# Binder mutations against acyl-coenzyme A thioesterase 13

The target was acyl-coenzyme A thioesterase 13 from Diphyllobothriidae.

Target sequence: MSALAVVKIIRSLASDGGFNAVFAPLQVVLADQNCLKCRFQVTKETSNSLNTLHGGYIATLVDFISSVDLVRRGRLAHVSVELSTSYVKAAKMDSWVSVESYILKLGKTLAFCEVSLFDEASGSLLAKGKHTKYIMP

Starting minibinder sequence: DLAGMTKPERHRVLLKMYIRFILIMMEDKDDPEDKGDIEFFTELLAKVVERTPDQIREAVRAAQ

Structure prediction before any mutation:
Amino acid sequence: MSALAVVKIIRSLASDGGFNAVFAPLQVVLADQNCLKCRFQVTKETSNSLNTLHGGYIATLVDFISSVDLVRRGRLAHVSVELSTSYVKAAKMDSWVSVESYILKLGKTLAFCEVSLFDEASGSLLAKGKHTKYIMP
Amino acid sequence: DLAGMTKPERHRVLLKMYIRFILIMMEDKDDPEDKGDIEFFTELLAKVVERTPDQIREAVRAAQ
Repeated sequence: MSALAVVKIIRSLASDGGFNAVFAPLQVVLADQNCLKCRFQVTKETSNSLNTLHGGYIATLVDFISSVDLVRRGRLAHVSVELSTSYVKAAKMDSWVSVESYILKLGKTLAFCEVSLFDEASGSLLAKGKHTKYIMP
Repeated sequence: DLAGMTKPERHRVLLKMYIRFILIMMEDKDDPEDKGDIEFFTELLAKVVERTPDQIREAVRAAQ
């Protein structure tokens, strides 16, 4: 599915009045066969008390983006088996973050997803997450 | 989350969520790929929730 289709997927998931509303500001940069790439600006709402991107938001973003990546690939029903996030460097409030999602393996039953966050200005790795999902029949 | 749901409960949740997606796709008629994408997604959703594509199209119309 195209980048525009991914924008619509994100809008649909973010507009139901639930938790995913925090992802409405995501901007889709690229959606090709291999990568789903998005970007967003760190805001006060997504920051911890030290004015850096909240670790909980990062973990939830890994979950959200890898799920969007599966939906755009035609996998509609999936549940989390394992979610892990490694925090490498703080992202300061007002900075732009680049997000890259890859499906490392897409099997009939399991999907293995990887999401990396980079500081857009420097290219530095901020965080990396892995998400294993069960693809429901 | 879908874990712990019966099959009929899961299908109702998936229908509600993805019918909303189809409606959003239908709102943007400037995308030349929308008609093909809507049909593809309609058929995919029908298969996932064990209904016919016509049943999905009827549910979409009812939700408009």

Every structure and binding outcome described here was computed, and none was measured.

## Glu27Tyr

Glu27Tyr, in the binder's first helix, was disfavored by the calculation relative to the starting design. Glu27 had formed a salt bridge with target Arg11, which an uncharged tyrosine cannot replace. That loss may have mattered, but the mutant could not be placed reliably on the target, and glutamate stayed.

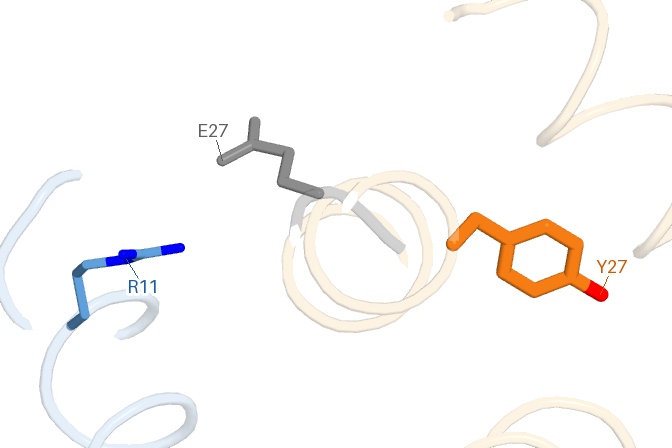
Glu27Tyr near target Arg11, with the mutant laid onto the earlier pose, the old side chain gray, the new one orange and the target blue. Dashes in these pictures mark polar contacts in a single prediction; some don't hold up in repeat predictions, and the text doesn't count them.

## Leu45Phe

Leu45Phe, in the second helix, underperformed the starting design in silico. Leu45 had rested against target Leu76. The larger ring may have fitted poorly there, although the mutant's pose was too uncertain to tell. Leucine was retained.

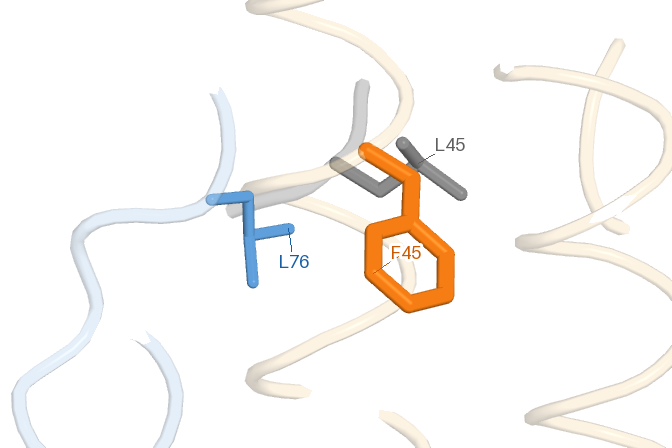
Leu45Phe beside target Leu76.

## Phe21Met

With Phe21Met, in the first helix, predicted affinity rose sharply. Phenylalanine had packed against target Lys8, Ile9 and Ser12. Methionine kept the Ile9 and Ser12 contacts and added a hydrogen bond from its backbone to Ser12, while binder Phe40 reached target Met1. A slimmer, flexible side chain probably let the binder settle better against the target helix. This mutant became the best design so far.

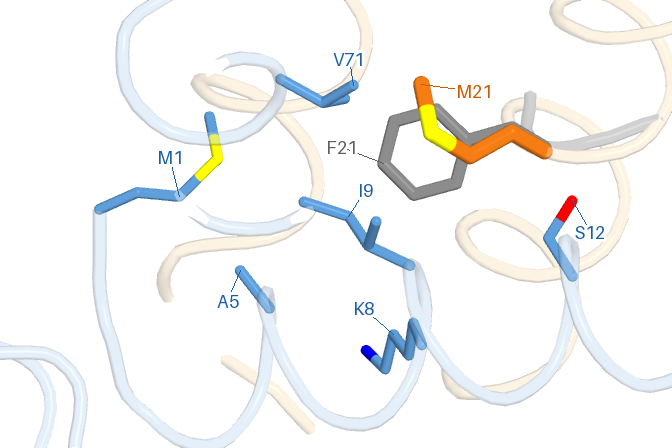
Phe21Met among target residues including Lys8, Ile9 and Ser12.

## Glu27Tyr with Met21 in place

On the new background, Glu27Tyr was again predicted to be deleterious and was dropped. The salt bridge to target Arg11 disappeared, tyrosine found no lasting partner, and binder Asp37 lost contact with target Met1. Both attempts suggested that a negative charge suited this position better than an aromatic ring.

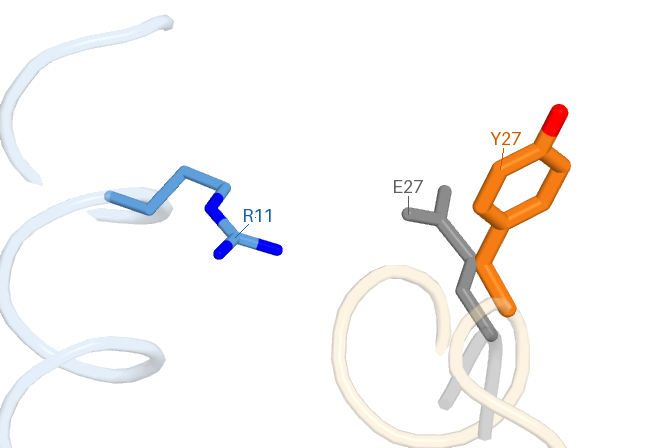
Glu27Tyr near target Arg11.

## Met25Asp

Met25Asp, in the first helix, was strongly disfavored by the calculation and was discarded. Methionine had lain against target Lys8, and the mutant gave no dependable pose. Although an acid beside a lysine can look attractive, aspartate removed a long nonpolar side chain that the interface probably needed.

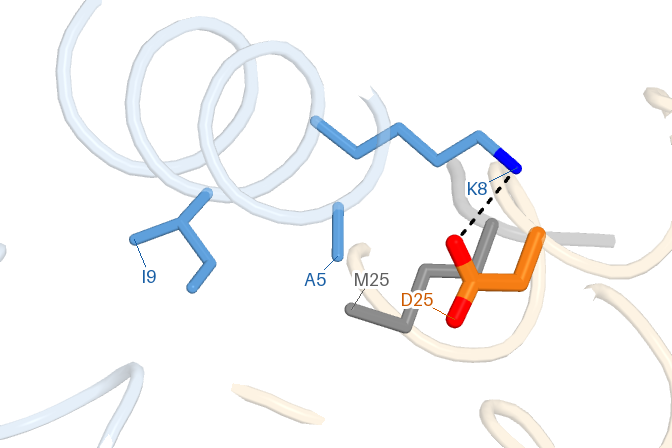
Met25Asp with target Ala5, Lys8 and Ile9.

## Asp31Leu

Predicted affinity fell with Asp31Leu, in the loop between the binder's helices. Aspartate had touched target Leu4 and paired with the charge of Lys8, whereas leucine packed against Leu4, Val7 and Lys8 without a salt bridge.

Nearby, target Arg11 switched from binder Glu27 to Asp28 and Asp30, and binder Ile24 lost its packing on target Lys8 and Arg11. The added nonpolar contact apparently did not repay this rearrangement, so Asp31 stayed.

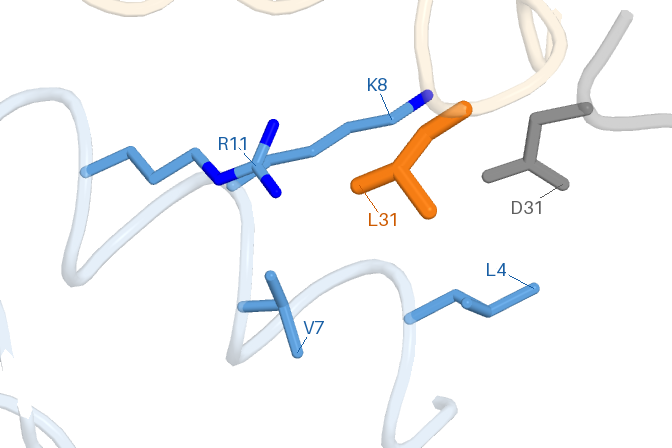
Asp31Leu with target Leu4, Val7, Lys8 and Arg11, the old binder laid onto the new pose.

## Met25Glu

Met25Glu underperformed the best design so far by a wide margin in silico and was set aside. Methionine's packing on target Lys8 gave way to a complex too uncertain to interpret. Since glutamate reaches farther than aspartate, the shared problem was more likely charge than length.

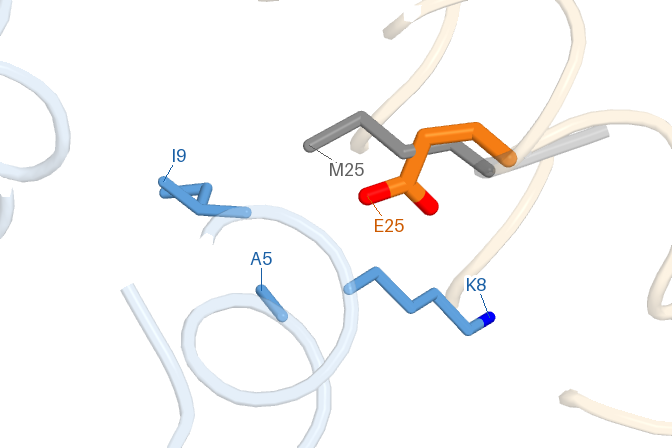
Met25Glu with target Ala5, Lys8 and Ile9.

## Leu14Lys

Leu14Lys, in the first helix, was predicted to be highly deleterious. Leucine had covered target Ala77, a small nonpolar residue that offers nothing to a charged amine. The cost of burying lysine was a plausible cause, though no reliable pose emerged to show it. Leu14 remained.

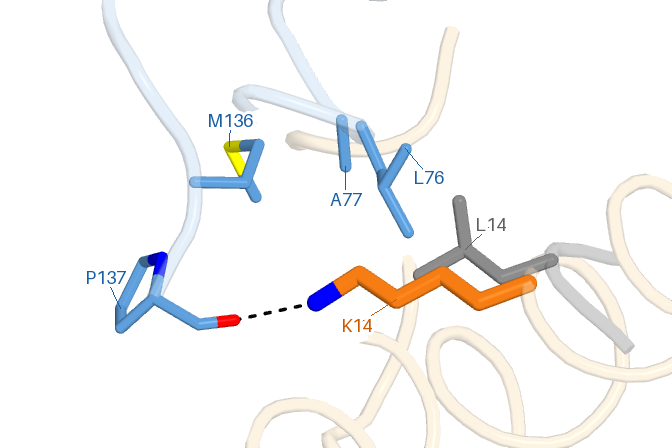
Leu14Lys near target Leu76, Ala77, Met136 and Pro137.

## Leu44Ala

The calculation strongly favored Leu44Ala, in the second helix, and it was carried forward. Alanine touched target Gly74 and Leu76, just as leucine had. Binder Phe40 gained contact with target Arg73, while binder Ile24 lost its packing on target Lys8 and binder Glu33 its hydrogen bond to target Ser2. A smaller side chain may have eased crowding against the target loop, but the contacts alone did not explain so large a gain.

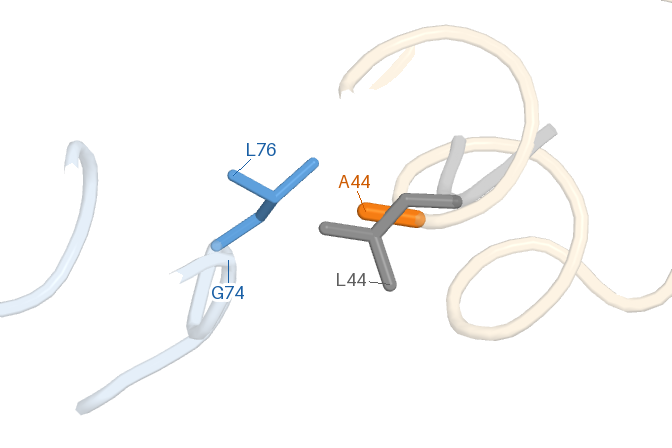
Leu44Ala beside target Gly74 and Leu76.

## Phe41Leu

Phe41Leu, one helical turn away, outperformed the best design so far in silico and replaced it. The ring had contacted target Met1, Ile9, Val71 and Leu76, of which leucine kept only Leu76.

Elsewhere, binder Met21 reached target Leu13 and binder Met25 reached target Met1. Binder Arg20 gained a hydrogen bond to target Ser12 while losing its packing on Ser15. Removing bulk from the second helix seemed to improve the fit of the first, even though the mutated residue itself touched less.

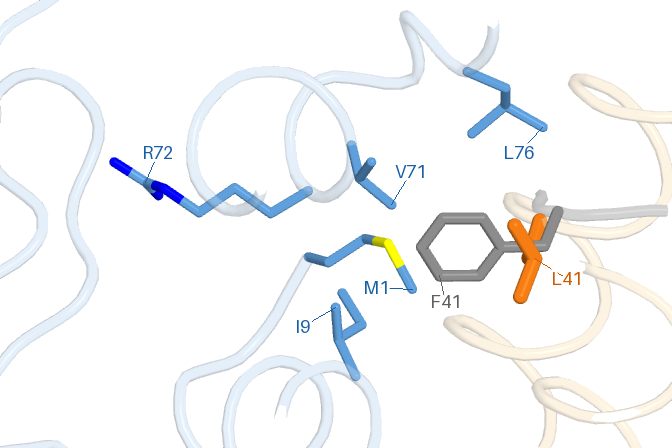
Phe41Leu with target Met1, Ile9, Val71, Arg72 and Leu76.

## Leu41Met

Leu41Met was predicted to be neutral, so leucine stayed. Methionine kept the contact with target Leu76 and added target Met1, but binder Met25 lost its contacts with target Met1 and Ala5. The gain and the losses may have cancelled out.

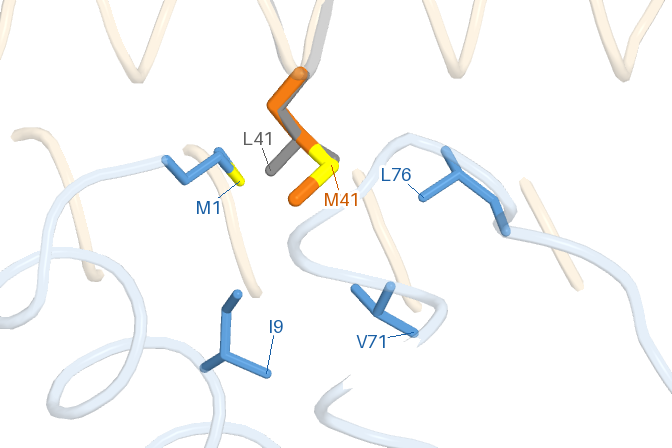
Leu41Met with target Met1, Ile9, Val71 and Leu76.

## Leu2Ile

Predicted affinity hardly moved with Leu2Ile, in the binder's N-terminal loop. Both isomers lay against target Ala77 and Met136, and isoleucine also reached Val79. This nonpolar patch appeared to accept either shape, and Leu2 was kept.

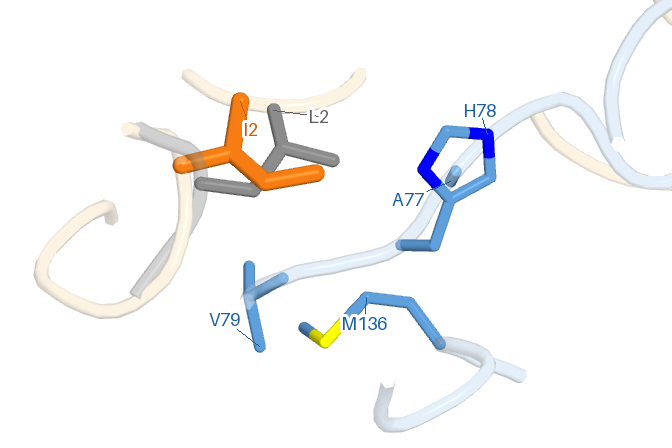
Leu2Ile near target Ala77, His78, Val79 and Met136.

## Pro8Glu

Pro8Glu, early in the first helix, was neither favored nor disfavored by the calculation and was not adopted. Neither residue made a persistent contact with the target, which probably explained why such different chemistry mattered so little.

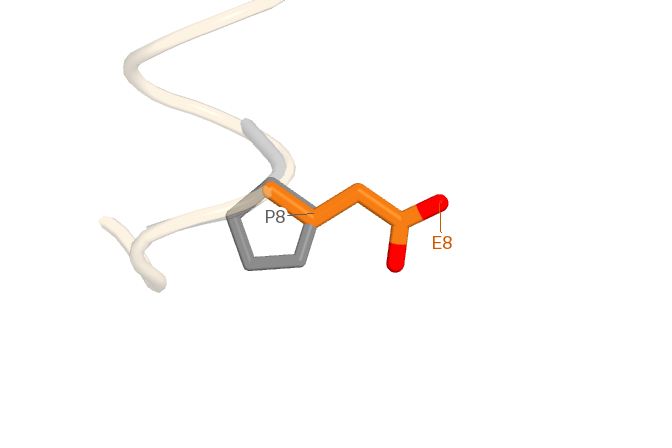
Pro8Glu, with no target residue close enough to be drawn.

## Met25Phe

Met25Phe roughly matched the best design so far in silico, leaving methionine in place. Both side chains packed against target Met1, Ala5, Lys8 and Ile9. Binder Met21, Leu41 and Val48 gained nonpolar contacts, but hydrogen bonds were lost from binder Arg20 to target Ser12 and from binder Glu33 and Asp37 to target Ser2. Together with the acidic mutants, this suggested that position 25 needed hydrophobic character more than a particular shape.

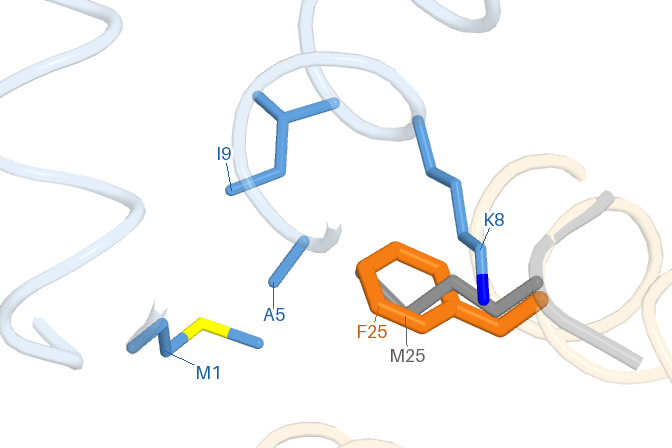
Met25Phe among target Met1, Ala5, Lys8 and Ile9.

## Met21Trp

Met21Trp lowered predicted affinity and was not kept. Tryptophan preserved the packing on target Ile9 and Leu13 and formed a hydrogen bond to Ser12. Binder Arg20, however, lost hydrogen bonds to target Ser12 and Ser15 and paired with Asp16 instead. New contacts from binder Glu33 and Asp37 to target Ser2 apparently did not compensate. Like phenylalanine, tryptophan was probably too bulky or rigid here.

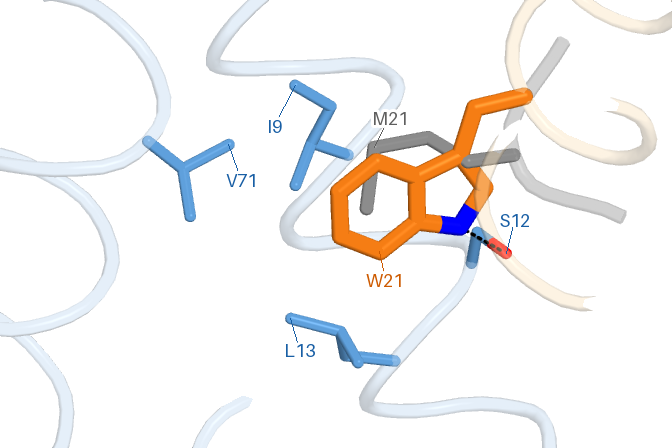
Met21Trp with target Ile9, Ser12, Leu13 and Val71.

## Phe40Tyr

The prediction for Phe40Tyr, in the second helix, was neutral. Either ring rested on target Met1, Arg73 and Gly74, and tyrosine added a hydrogen bond to the Arg73 backbone. That bond may have done little more than replace one with water. Phe40 stayed.

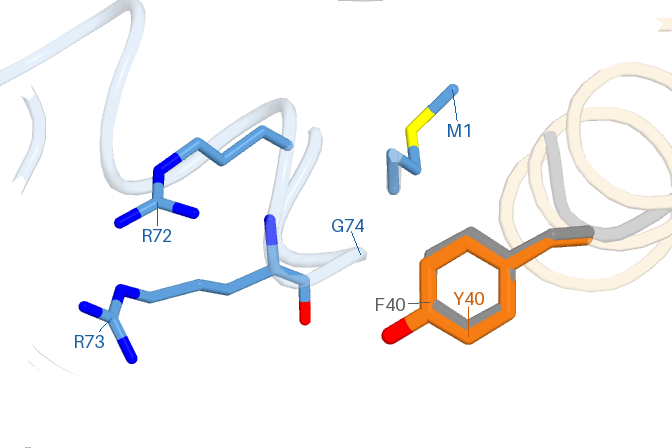
Phe40Tyr beside target Met1, Arg72, Arg73 and Gly74.

## Asp34Ile

Asp34Ile, near the start of the second helix, was predicted to be beneficial and was kept. It traded a salt bridge with target Lys8 for packing on target Leu4 and Ala5. Lys8 also lost its bridge to binder Asp31, but gained one to binder Glu27 and regained contact with binder Ile24.

Farther off, binder Met21 reached target Val71, while binder Met25 left target Met1 and binder Glu33 lost a hydrogen bond to target Ser2. Covering nonpolar surface while Lys8 still had acidic partners probably outweighed the losses.

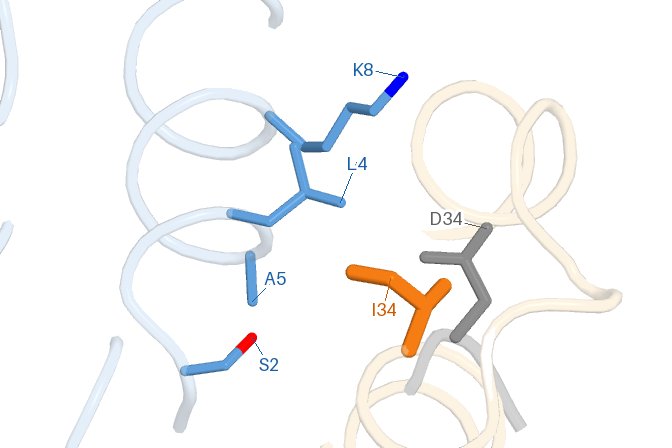
Asp34Ile near target Ser2, Leu4, Ala5 and Lys8.

## Phe21Met+Asp34Ile+Phe41Leu+Leu44Ala

The best design overall carried Phe21Met+Asp34Ile+Phe41Leu+Leu44Ala. It far outperformed the starting design in silico, and its interface was predicted with confidence.

Final sequence: DLAGMTKPERHRVLLKMYIRMILIMMEDKDDPEIKGDIEFLTEALAKVVERTPDQIREAVRAAQ

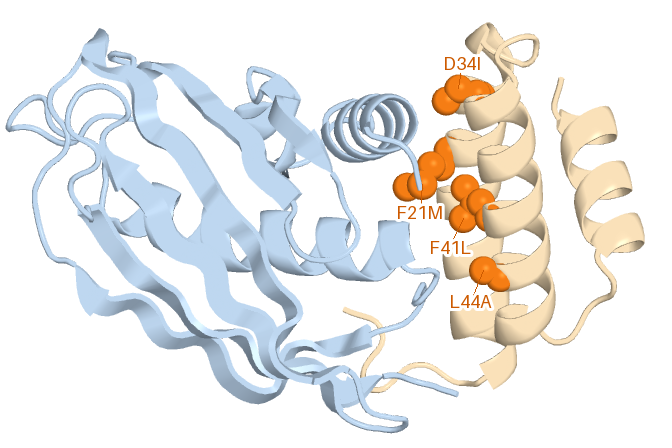
The final complex, with the target pale blue, the binder pale orange and side chains that differ from the start as orange spheres.

## What this target wants from a binder

Against the target's N-terminal helix, the predictions favored nonpolar binder residues: flexible methionine at position 21, methionine or phenylalanine at 25, and isoleucine at 34. Polar contacts bordered them in the final model, with binder Glu27 bridging to target Lys8 and Arg11, binder Asp28 to Lys8, and binder Arg20 and Asp37 hydrogen bonding to target Ser15 and Ser2, respectively.

Around the target loop bearing Gly74, Leu76 and Ala77, the predictions favored hydrophobic side chains of modest size: alanine at binder position 44, leucine or methionine at 41, and leucine at 14 and 45. Binder Tyr18, never varied, hydrogen bonded to the backbone of target Leu76. Binder position 40 accepted phenylalanine or tyrosine, and position 2 leucine or isoleucine.

The calculation disfavored acids at binder position 25, lysine at 14, aromatic rings at 21, 27, 41 and 45, and leucine at 31 and 44. Extra contacts at the mutated residue were a poor guide, and the largest predicted gains came from trimming side chains while keeping them nonpolar.